# Point mutations in a minibinder designed against an Rrf2 family regulator

The target is an Rrf2 family transcriptional regulator from Actinomycetes.

Target sequence: MQISAKADYAVRALVELAADSGRPLTCESIASSQDIPFRFLKSVFRALRQAGLVRSQRGCEGGYWIGRDPATISVAEVMTAVDGEFLTLRGERPEALGYPGAAGRLPDLWREVEAAARSVLGAASIAELAAGQSRAGDPATGPAAGAPAVRGTTRALPV

Starting binder sequence: SPPAGTPEGNARELAKIKRMFRETARGQGISDRALARLNAWLEANFDDIDFDYAFKLWEELNAQ

Here is the predicted structure of the unmutated complex.
């Protein structure tokens, strides 16, 4: 199983929008901040808008907002919106697998793996991923002055 | 970063696109010829890249 560039960028863009849903971001600002190819991110946003996951007020000069309450948007939903069926094994859906001879039980194992992955991705909301995170380019909501964060040496989502 | 539409901005954007495709294939054993062909196509079509087609082309080049 692989996470596509399209799915990875879609989730990252939605997390950025959800981190402060009162303020719009342009596709260009997200592409710059996340180091994503702008021309590709435009095509990702087209898919997200068609799925109702983002809204825009104006064309290229307007900003984008999250299209629904980010607590209602799962990562699995985002991946489906940009890739369609995303949990495949060797290009096949797990339930389509058939193995001859002594290997006949392997499709059941692969279905169990797919179900576990779908459960994790279906339980992960955009709101949960964005919780307590600053948008790229915004001032960090760090500790009060005089008590610096432990120099940001942890990977607990630095800005 | 350089503004979109300038030569510098376009070069940086194309470099990002090329990097994206290299990274999607990392650990896949891609031939230098397949990568060079994709990069040539991206250069020729930079003004209006059809990314759905580009990914299909990339898959075909990798399906050796």
């Amino acid at each position: 199983m692989q996470i596509s560039a399209k799915a990875d960028y879609a989730v990252r863009a939605l997390v950025e929008l959800a981190a402060d849903s009162g303020r719009p971001l342009t596709c260009e600002s997200i592409a710059s901040s996340q180091d994503i190819p702008f021309r590709f991110l435009k095509s990702v946003f087209r898919a997200l808008r068609q799925a109702g996951l983002v809204r825009s007020q104006r064309g290229c000069e307007g900003g984008y907002w999250i299209g629904r309450d980010p607590a209602t948007i799962s990562v699995a939903e985002v991946m489906t919106a940009v890739d369609g069926e995303f949990l495949t094994l060797r290009g096949e859906r797990p339930e389509a697998l058939g193995y001859p001879g002594a290997a006949g039980r392997l499709p059941d194992l692969w279905r169990e793996v797919e179900a576990a992955a779908r459960s994790v991705l279906g339980a992960a909301s955009i709101a949960e991923l964005a919780a307590g995170q600053s948008r790229a380019g915004d001032p960090a909501t760090g500790p009060a002055a005089g008590a610096p964060a432990v120099r940001g040496t942890t990977r607990a989502l630095p800005v | 970063s350089p503004p979109a539409g300038t030569p510098e901005g376009n070069a940086r954007e194309l470099a990002k696109i090329k990097r994206m495709f290299r990274e999607t294939a990392r650990g896949q054993g891609i031939s230098d010829r397949a990568l060079a062909r994709l990069n040539a196509w991206l250069e020729a079509n930079f003004d209006d890249i059809d990314f759905d087609y580009a990914f299909k082309l990339w898959e075909e080049l990798n399906a050796q």

All structures and outcomes described here are computational predictions, and none has been measured experimentally.

## 1. K16L

K16L, within the binding region of the binder, has a neutral predicted influence on binding. In the starting design, which serves as the baseline, K16 on helix 1 forms a salt bridge with target D35 and rests against target P37. Leucine loses the charge pair but lies against both residues, while binder R19 gains a hydrogen bond to the D35 backbone. These gains may offset the loss. The baseline is unchanged.

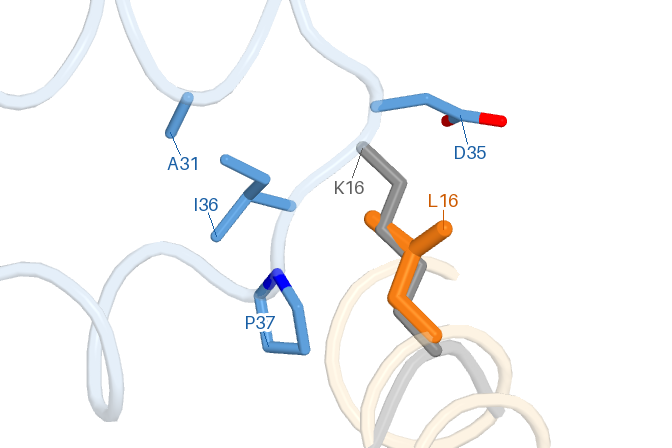
K16L beside target A31, D35, I36 and P37, with the old side chain in gray, the new one in orange and target residues in blue. In every panel, a dashed line is a polar contact in that particular model; a bond that most other predictions lack is treated as absent in the text.

## 2. E13D

E13D is predicted to strengthen binding to the target. Binder E13, on helix 1, contacts target P37, F38 and R39 and hydrogen-bonds to the backbone of the latter two. Aspartate keeps these hydrogen bonds and the packing with P37 and F38, though not with R39. Elsewhere, the backbone of binder A4 gains a hydrogen bond to target E28. Being one methylene shorter, aspartate may hold its carboxylate in place with less loss of flexibility. This design becomes the baseline.

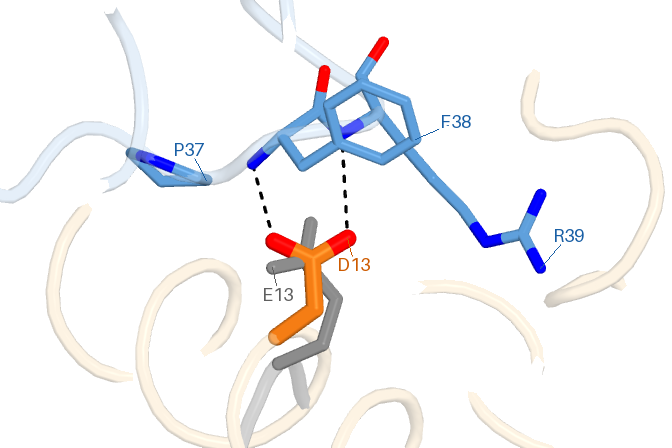
E13D with target P37, F38 and R39.

## 3. E59K

Modeling suggests that, upon E59K, the binder loses affinity for the target. Neither residue at this helix 3 position makes a lasting target contact, and a new salt bridge between binder D13 and target R39 does not explain the decline. The charge reversal might disturb the electrostatics of the binder itself. E59 is retained.

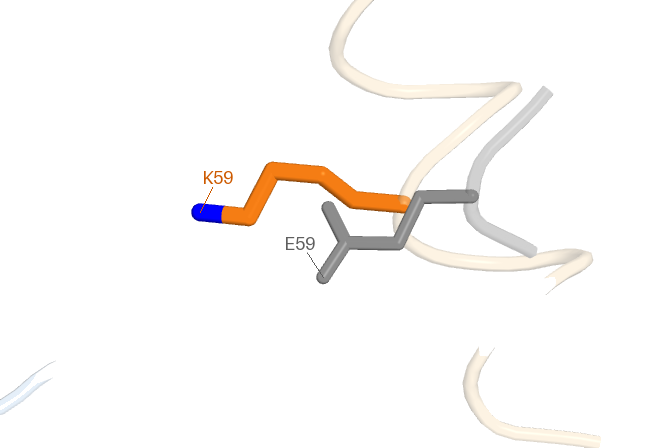
E59K, with no target residue near enough to be drawn.

## 4. M20E

For M20E, the computed call is much worse binding. Binder M20 extends from helix 1 into a largely nonpolar patch formed by target A5, Y9, P37 and F40. With glutamate there, no reliable complex is predicted. A likely reason is the cost of stripping water from a carboxylate and burying it among these side chains without a compensating charge. The baseline keeps M20.

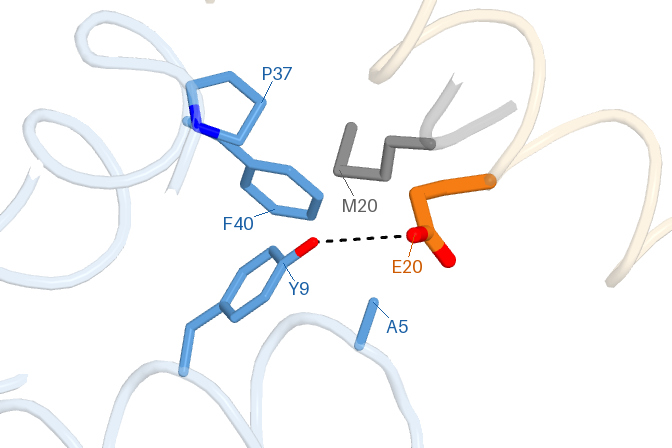
M20E among target A5, Y9, P37 and F40.

## 5. P3R

P3R, at the edge of the binding region, has a neutral influence on modeled binding. P3 lies in the N-terminal loop of the binder and only grazes target E28. Arginine could in principle pair with that glutamate, but its contact is just as marginal, which suggests that a nearby opposite charge is not enough by itself. The mutation is not carried forward.

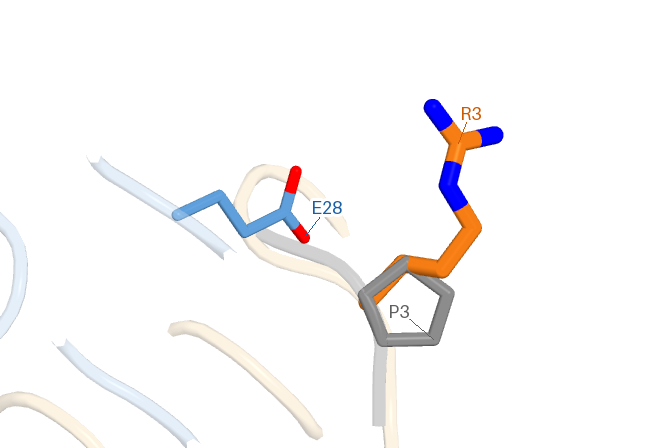
P3R near target E28.

## 6. D47E

D47E greatly weakens predicted binding. Binder D47 sits in a loop and makes only glancing contact with target R39, yet the glutamate variant cannot be placed on the target with confidence. The contacts do not explain so large an effect from a mutation that preserves charge. Aspartate often stabilizes turns by bonding to nearby backbone, so a structural role is possible. D47 stays.

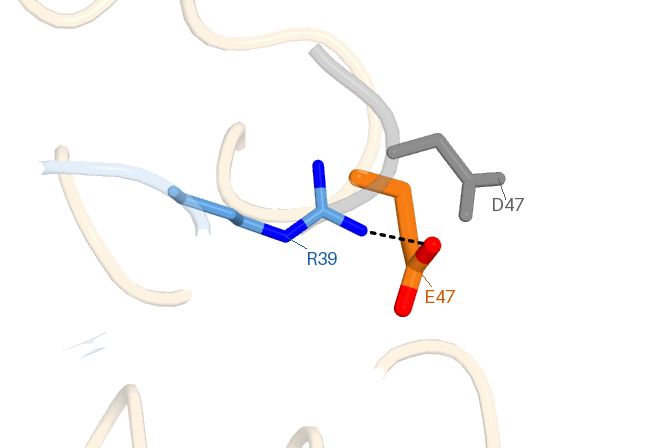
D47E near target R39.

## 7. L61Y

Modeling suggests that, upon L61Y, the binder loses much of its affinity. L61, on binder helix 3, has no persistent contact with the target, and the tyrosine design has no well-defined binding mode. The effect is presumably indirect: a larger ring bearing a hydroxyl may fit poorly against the rest of the binder. The baseline is unchanged.

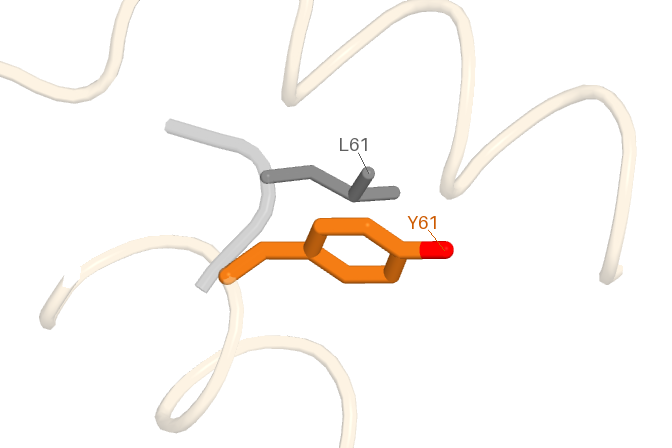
L61Y, with no target residue within drawing range.

## 8. D13G

The call for D13G is far worse predicted binding. In the baseline, binder D13 hydrogen-bonds to the backbone of target F38 and R39 and sits against P37 and F38. Glycine has no side chain to make these interactions, and the predicted complex becomes uncertain. It also favors helices poorly, so both lost contacts and a looser helix 1 could contribute. D13 is kept.

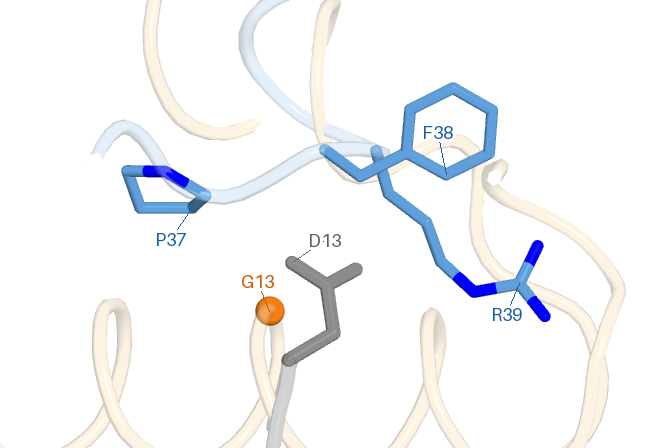
D13G laid onto the pose of the earlier design, with target P37, F38 and R39.

## 9. N10K

N10K, on helix 1 at the margin of the binding region, is predicted to strongly disfavor binding. Binder N10 only brushes target R39, and the lysine design yields no dependable bound arrangement. Losing so slight a contact is unlikely to be the whole cause. A longer, positively charged side chain may instead repel or crowd R39. The baseline retains N10.

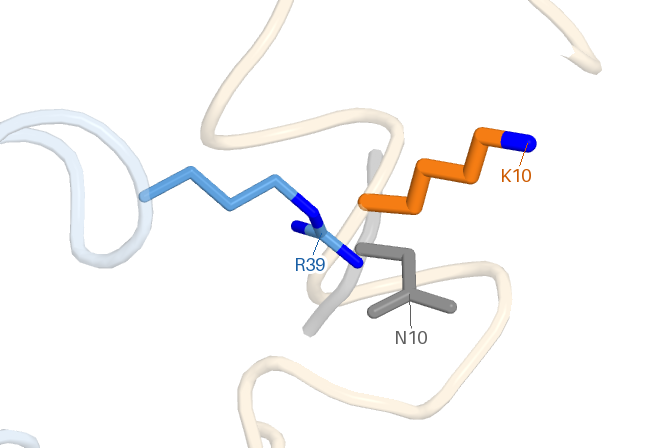
N10K beside target R39.

## 10. K16E

K16E sharply weakens modeled binding. The mutation replaces the binder lysine that pairs with target D35 and leans on target P37, and the binder no longer adopts a reliable position on the target. Because leucine is tolerated here, loss of the salt bridge alone seems an insufficient explanation. Repulsion between the new carboxylate and D35 is a plausible added penalty. K16 remains.

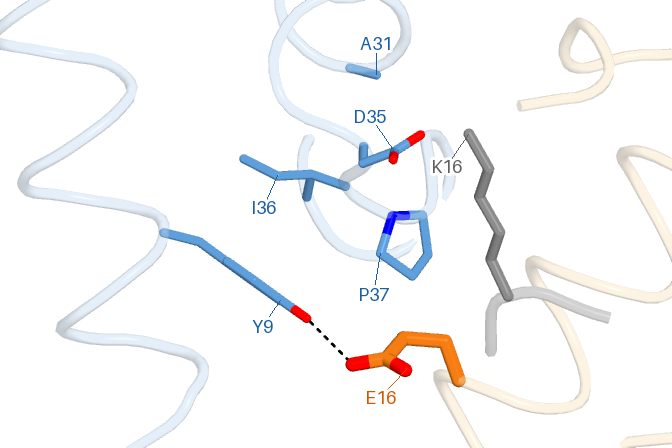
K16E with target Y9, A31, D35, I36 and P37.

## 11. F55A

Upon F55A, modeling suggests a large loss of affinity. F55, on binder helix 3, lies against target F40, a ring that binder M20 and F51 also contact. The alanine design gives no convincing complex. A methyl group probably cannot fill the space left by the phenyl ring, leaving the hydrophobic cluster around F40 incomplete. F55 is retained.

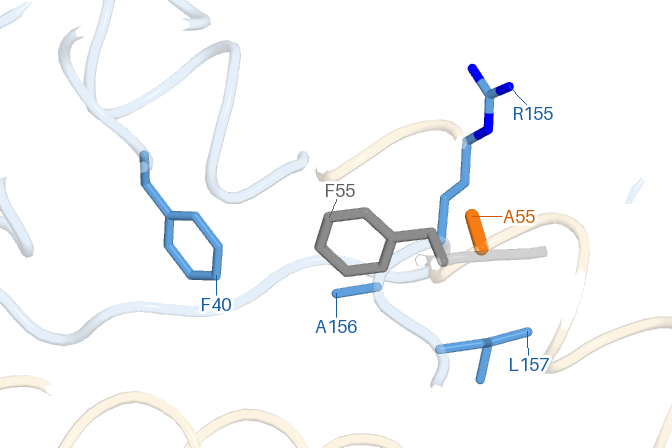
F55A with target F40, R155, A156 and L157.

## 12. I17H

For I17H, the predicted call is much worse binding. In the baseline, I17 on binder helix 1 makes a nonpolar contact with target P37. With histidine, the placement of the binder is uncertain. The flat, polar imidazole may be a poor substitute for a compact aliphatic group against the proline ring. The mutation is not adopted.

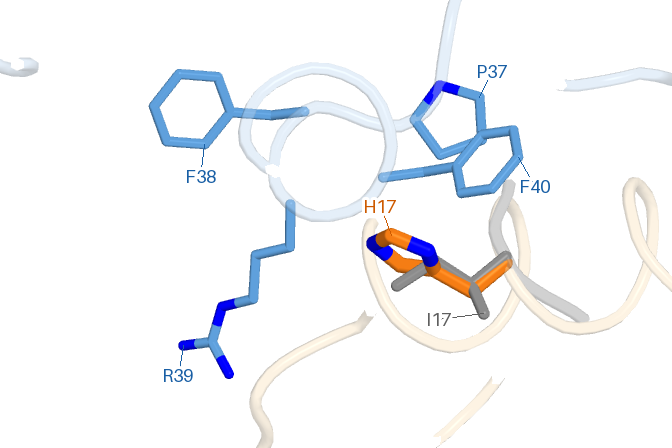
I17H beside target P37, F38, R39 and F40.

## 13. I17Y

I17Y, within the binding region of the binder, strongly disfavors predicted binding. The isoleucine that meets target P37 is again replaced, and again no trustworthy complex emerges. Histidine and tyrosine both carry rigid rings with polar groups, so the two results suggest a preference for an aliphatic side chain, although they do not separate shape from polarity. The baseline keeps I17.

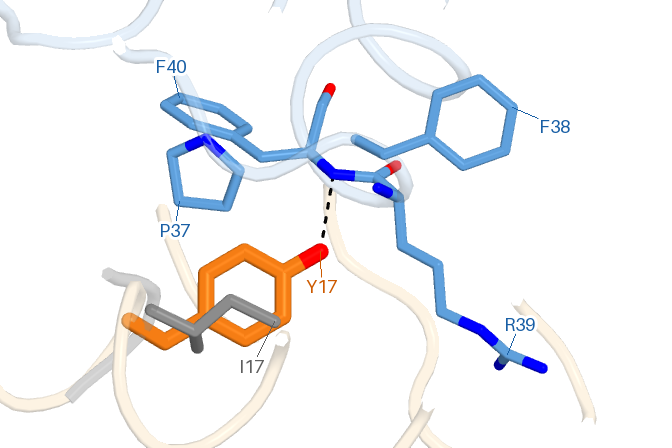
I17Y beside target P37, F38, R39 and F40.

## 14. A4L

A4L strengthens predicted binding to the target. A4, in the N-terminal loop of the binder, touches target E28 and F38 and hydrogen-bonds to E28 through its backbone. Leucine contacts the same two residues without that hydrogen bond. Its larger nonpolar side chain may cover the F38 ring more fully and so outweigh the lost bond. The baseline is now E13D/A4L.

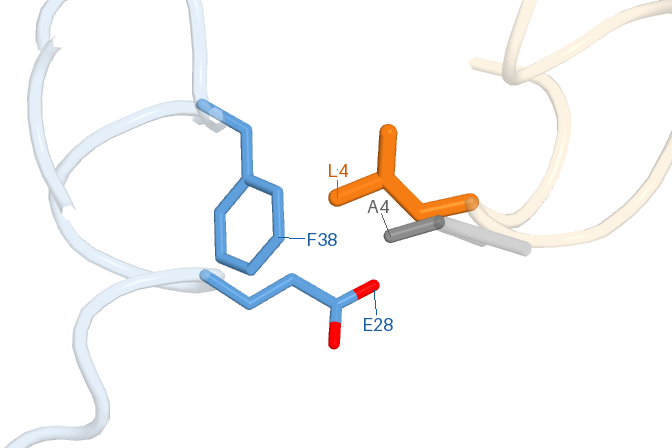
A4L with target E28 and F38.

## 15. W58L

Modeling suggests that, upon W58L, the binder gains affinity for the target. Neither tryptophan nor leucine at this helix 3 position engages the target consistently, but binder I17 picks up a contact with target R39. The smaller side chain may let the binder helices settle in a way that presents helix 1 more favorably, although the contacts do not establish this. The baseline becomes E13D/A4L/W58L.

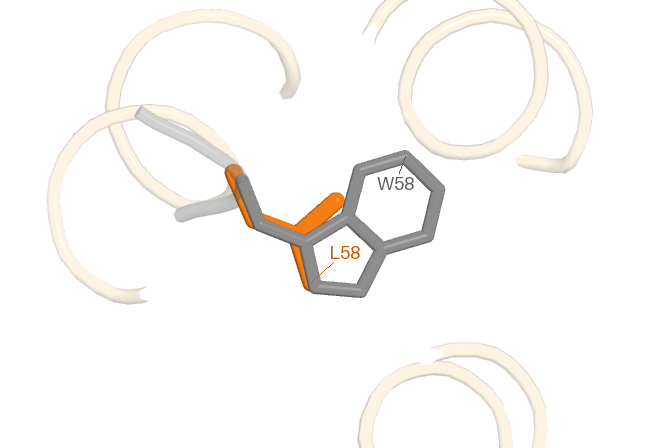
W58L, with no target residue close enough to be shown.

## 16. K16V

The computed call for K16V is far worse binding. Valine keeps the contact with target P37 and adds one with target I36, but no longer engages D35. Binder D13 also loses its packing against P37 while gaining a salt bridge with target R39. Leucine, tolerated in the starting design, still reaches D35, whereas the shorter, β-branched valine does not and may also shift helix 1. K16 is retained.

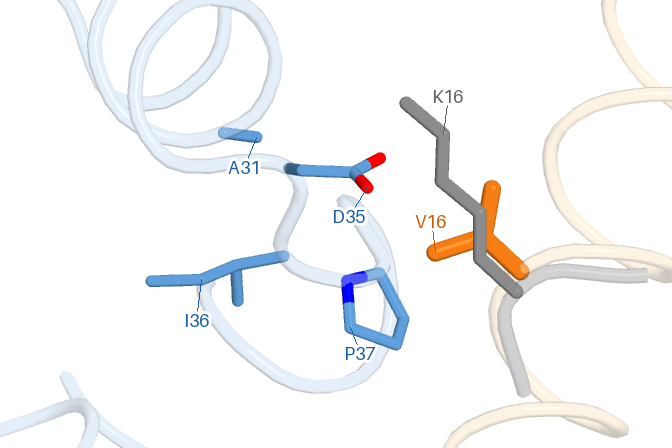
K16V with target A31, D35, I36 and P37.

## 17. M20L

M20L, within the binding region of the binder, is expected to disfavor binding. Methionine reaches target A5, Y9, P37 and F40, whereas leucine meets only F40. The penalty is milder than that of glutamate in an earlier baseline, which suggests that nonpolar character meets part of the requirement and that the long, flexible chain of methionine supplies the rest. The baseline keeps M20.

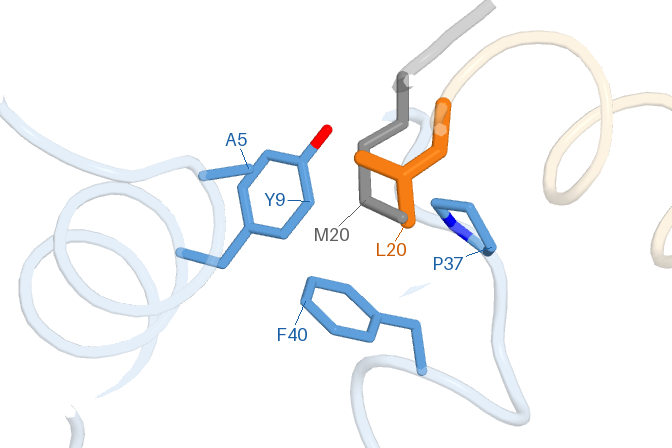
M20L among target A5, Y9, P37 and F40.

## Final design and predicted preferences of the target

The best design is A4L/E13D/W58L. It is predicted to bind far better than the starting design, and its interface is modeled with confidence.

Final binder sequence: SPPLGTPEGNARDLAKIKRMFRETARGQGISDRALARLNAWLEANFDDIDFDYAFKLLEELNAQ

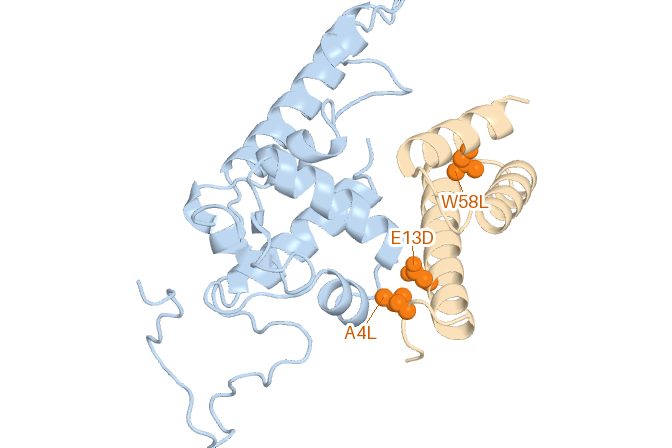
The whole final complex, with the target in pale blue, the binder in pale orange and the side chains that differ from the start as orange spheres.

The predictions favor a binder that grips the target segment from D35 to F40 with both polar and nonpolar groups. At binder position 13, aspartate is the preferred partner for the backbone of target F38 and R39. Binder K16 and R19 pair with target D35, and position 16 tolerates leucine but not valine or glutamate. Binder D52 also forms a salt bridge with target K6, and the backbone of binder G27 bonds to target Q2, although neither contact is tested by mutation.

For the nonpolar contacts, the predictions favor methionine at binder position 20 to span target A5, Y9, P37 and F40, isoleucine at 17 against target P37 and R39, phenylalanine at 55 against target F40, and leucine at 4 against target F38. Binder F46 and F51, which are not varied, add aromatic packing around target R39.

The predictions argue against an acidic residue at binder position 20, polar rings at 17, lysine at 10 and truncation to glycine at 13 or alanine at 55. Binder positions with little or no target contact also matter: leucine is favored over tryptophan at 58, while D47, E59 and L61 are each preferred to the replacement examined.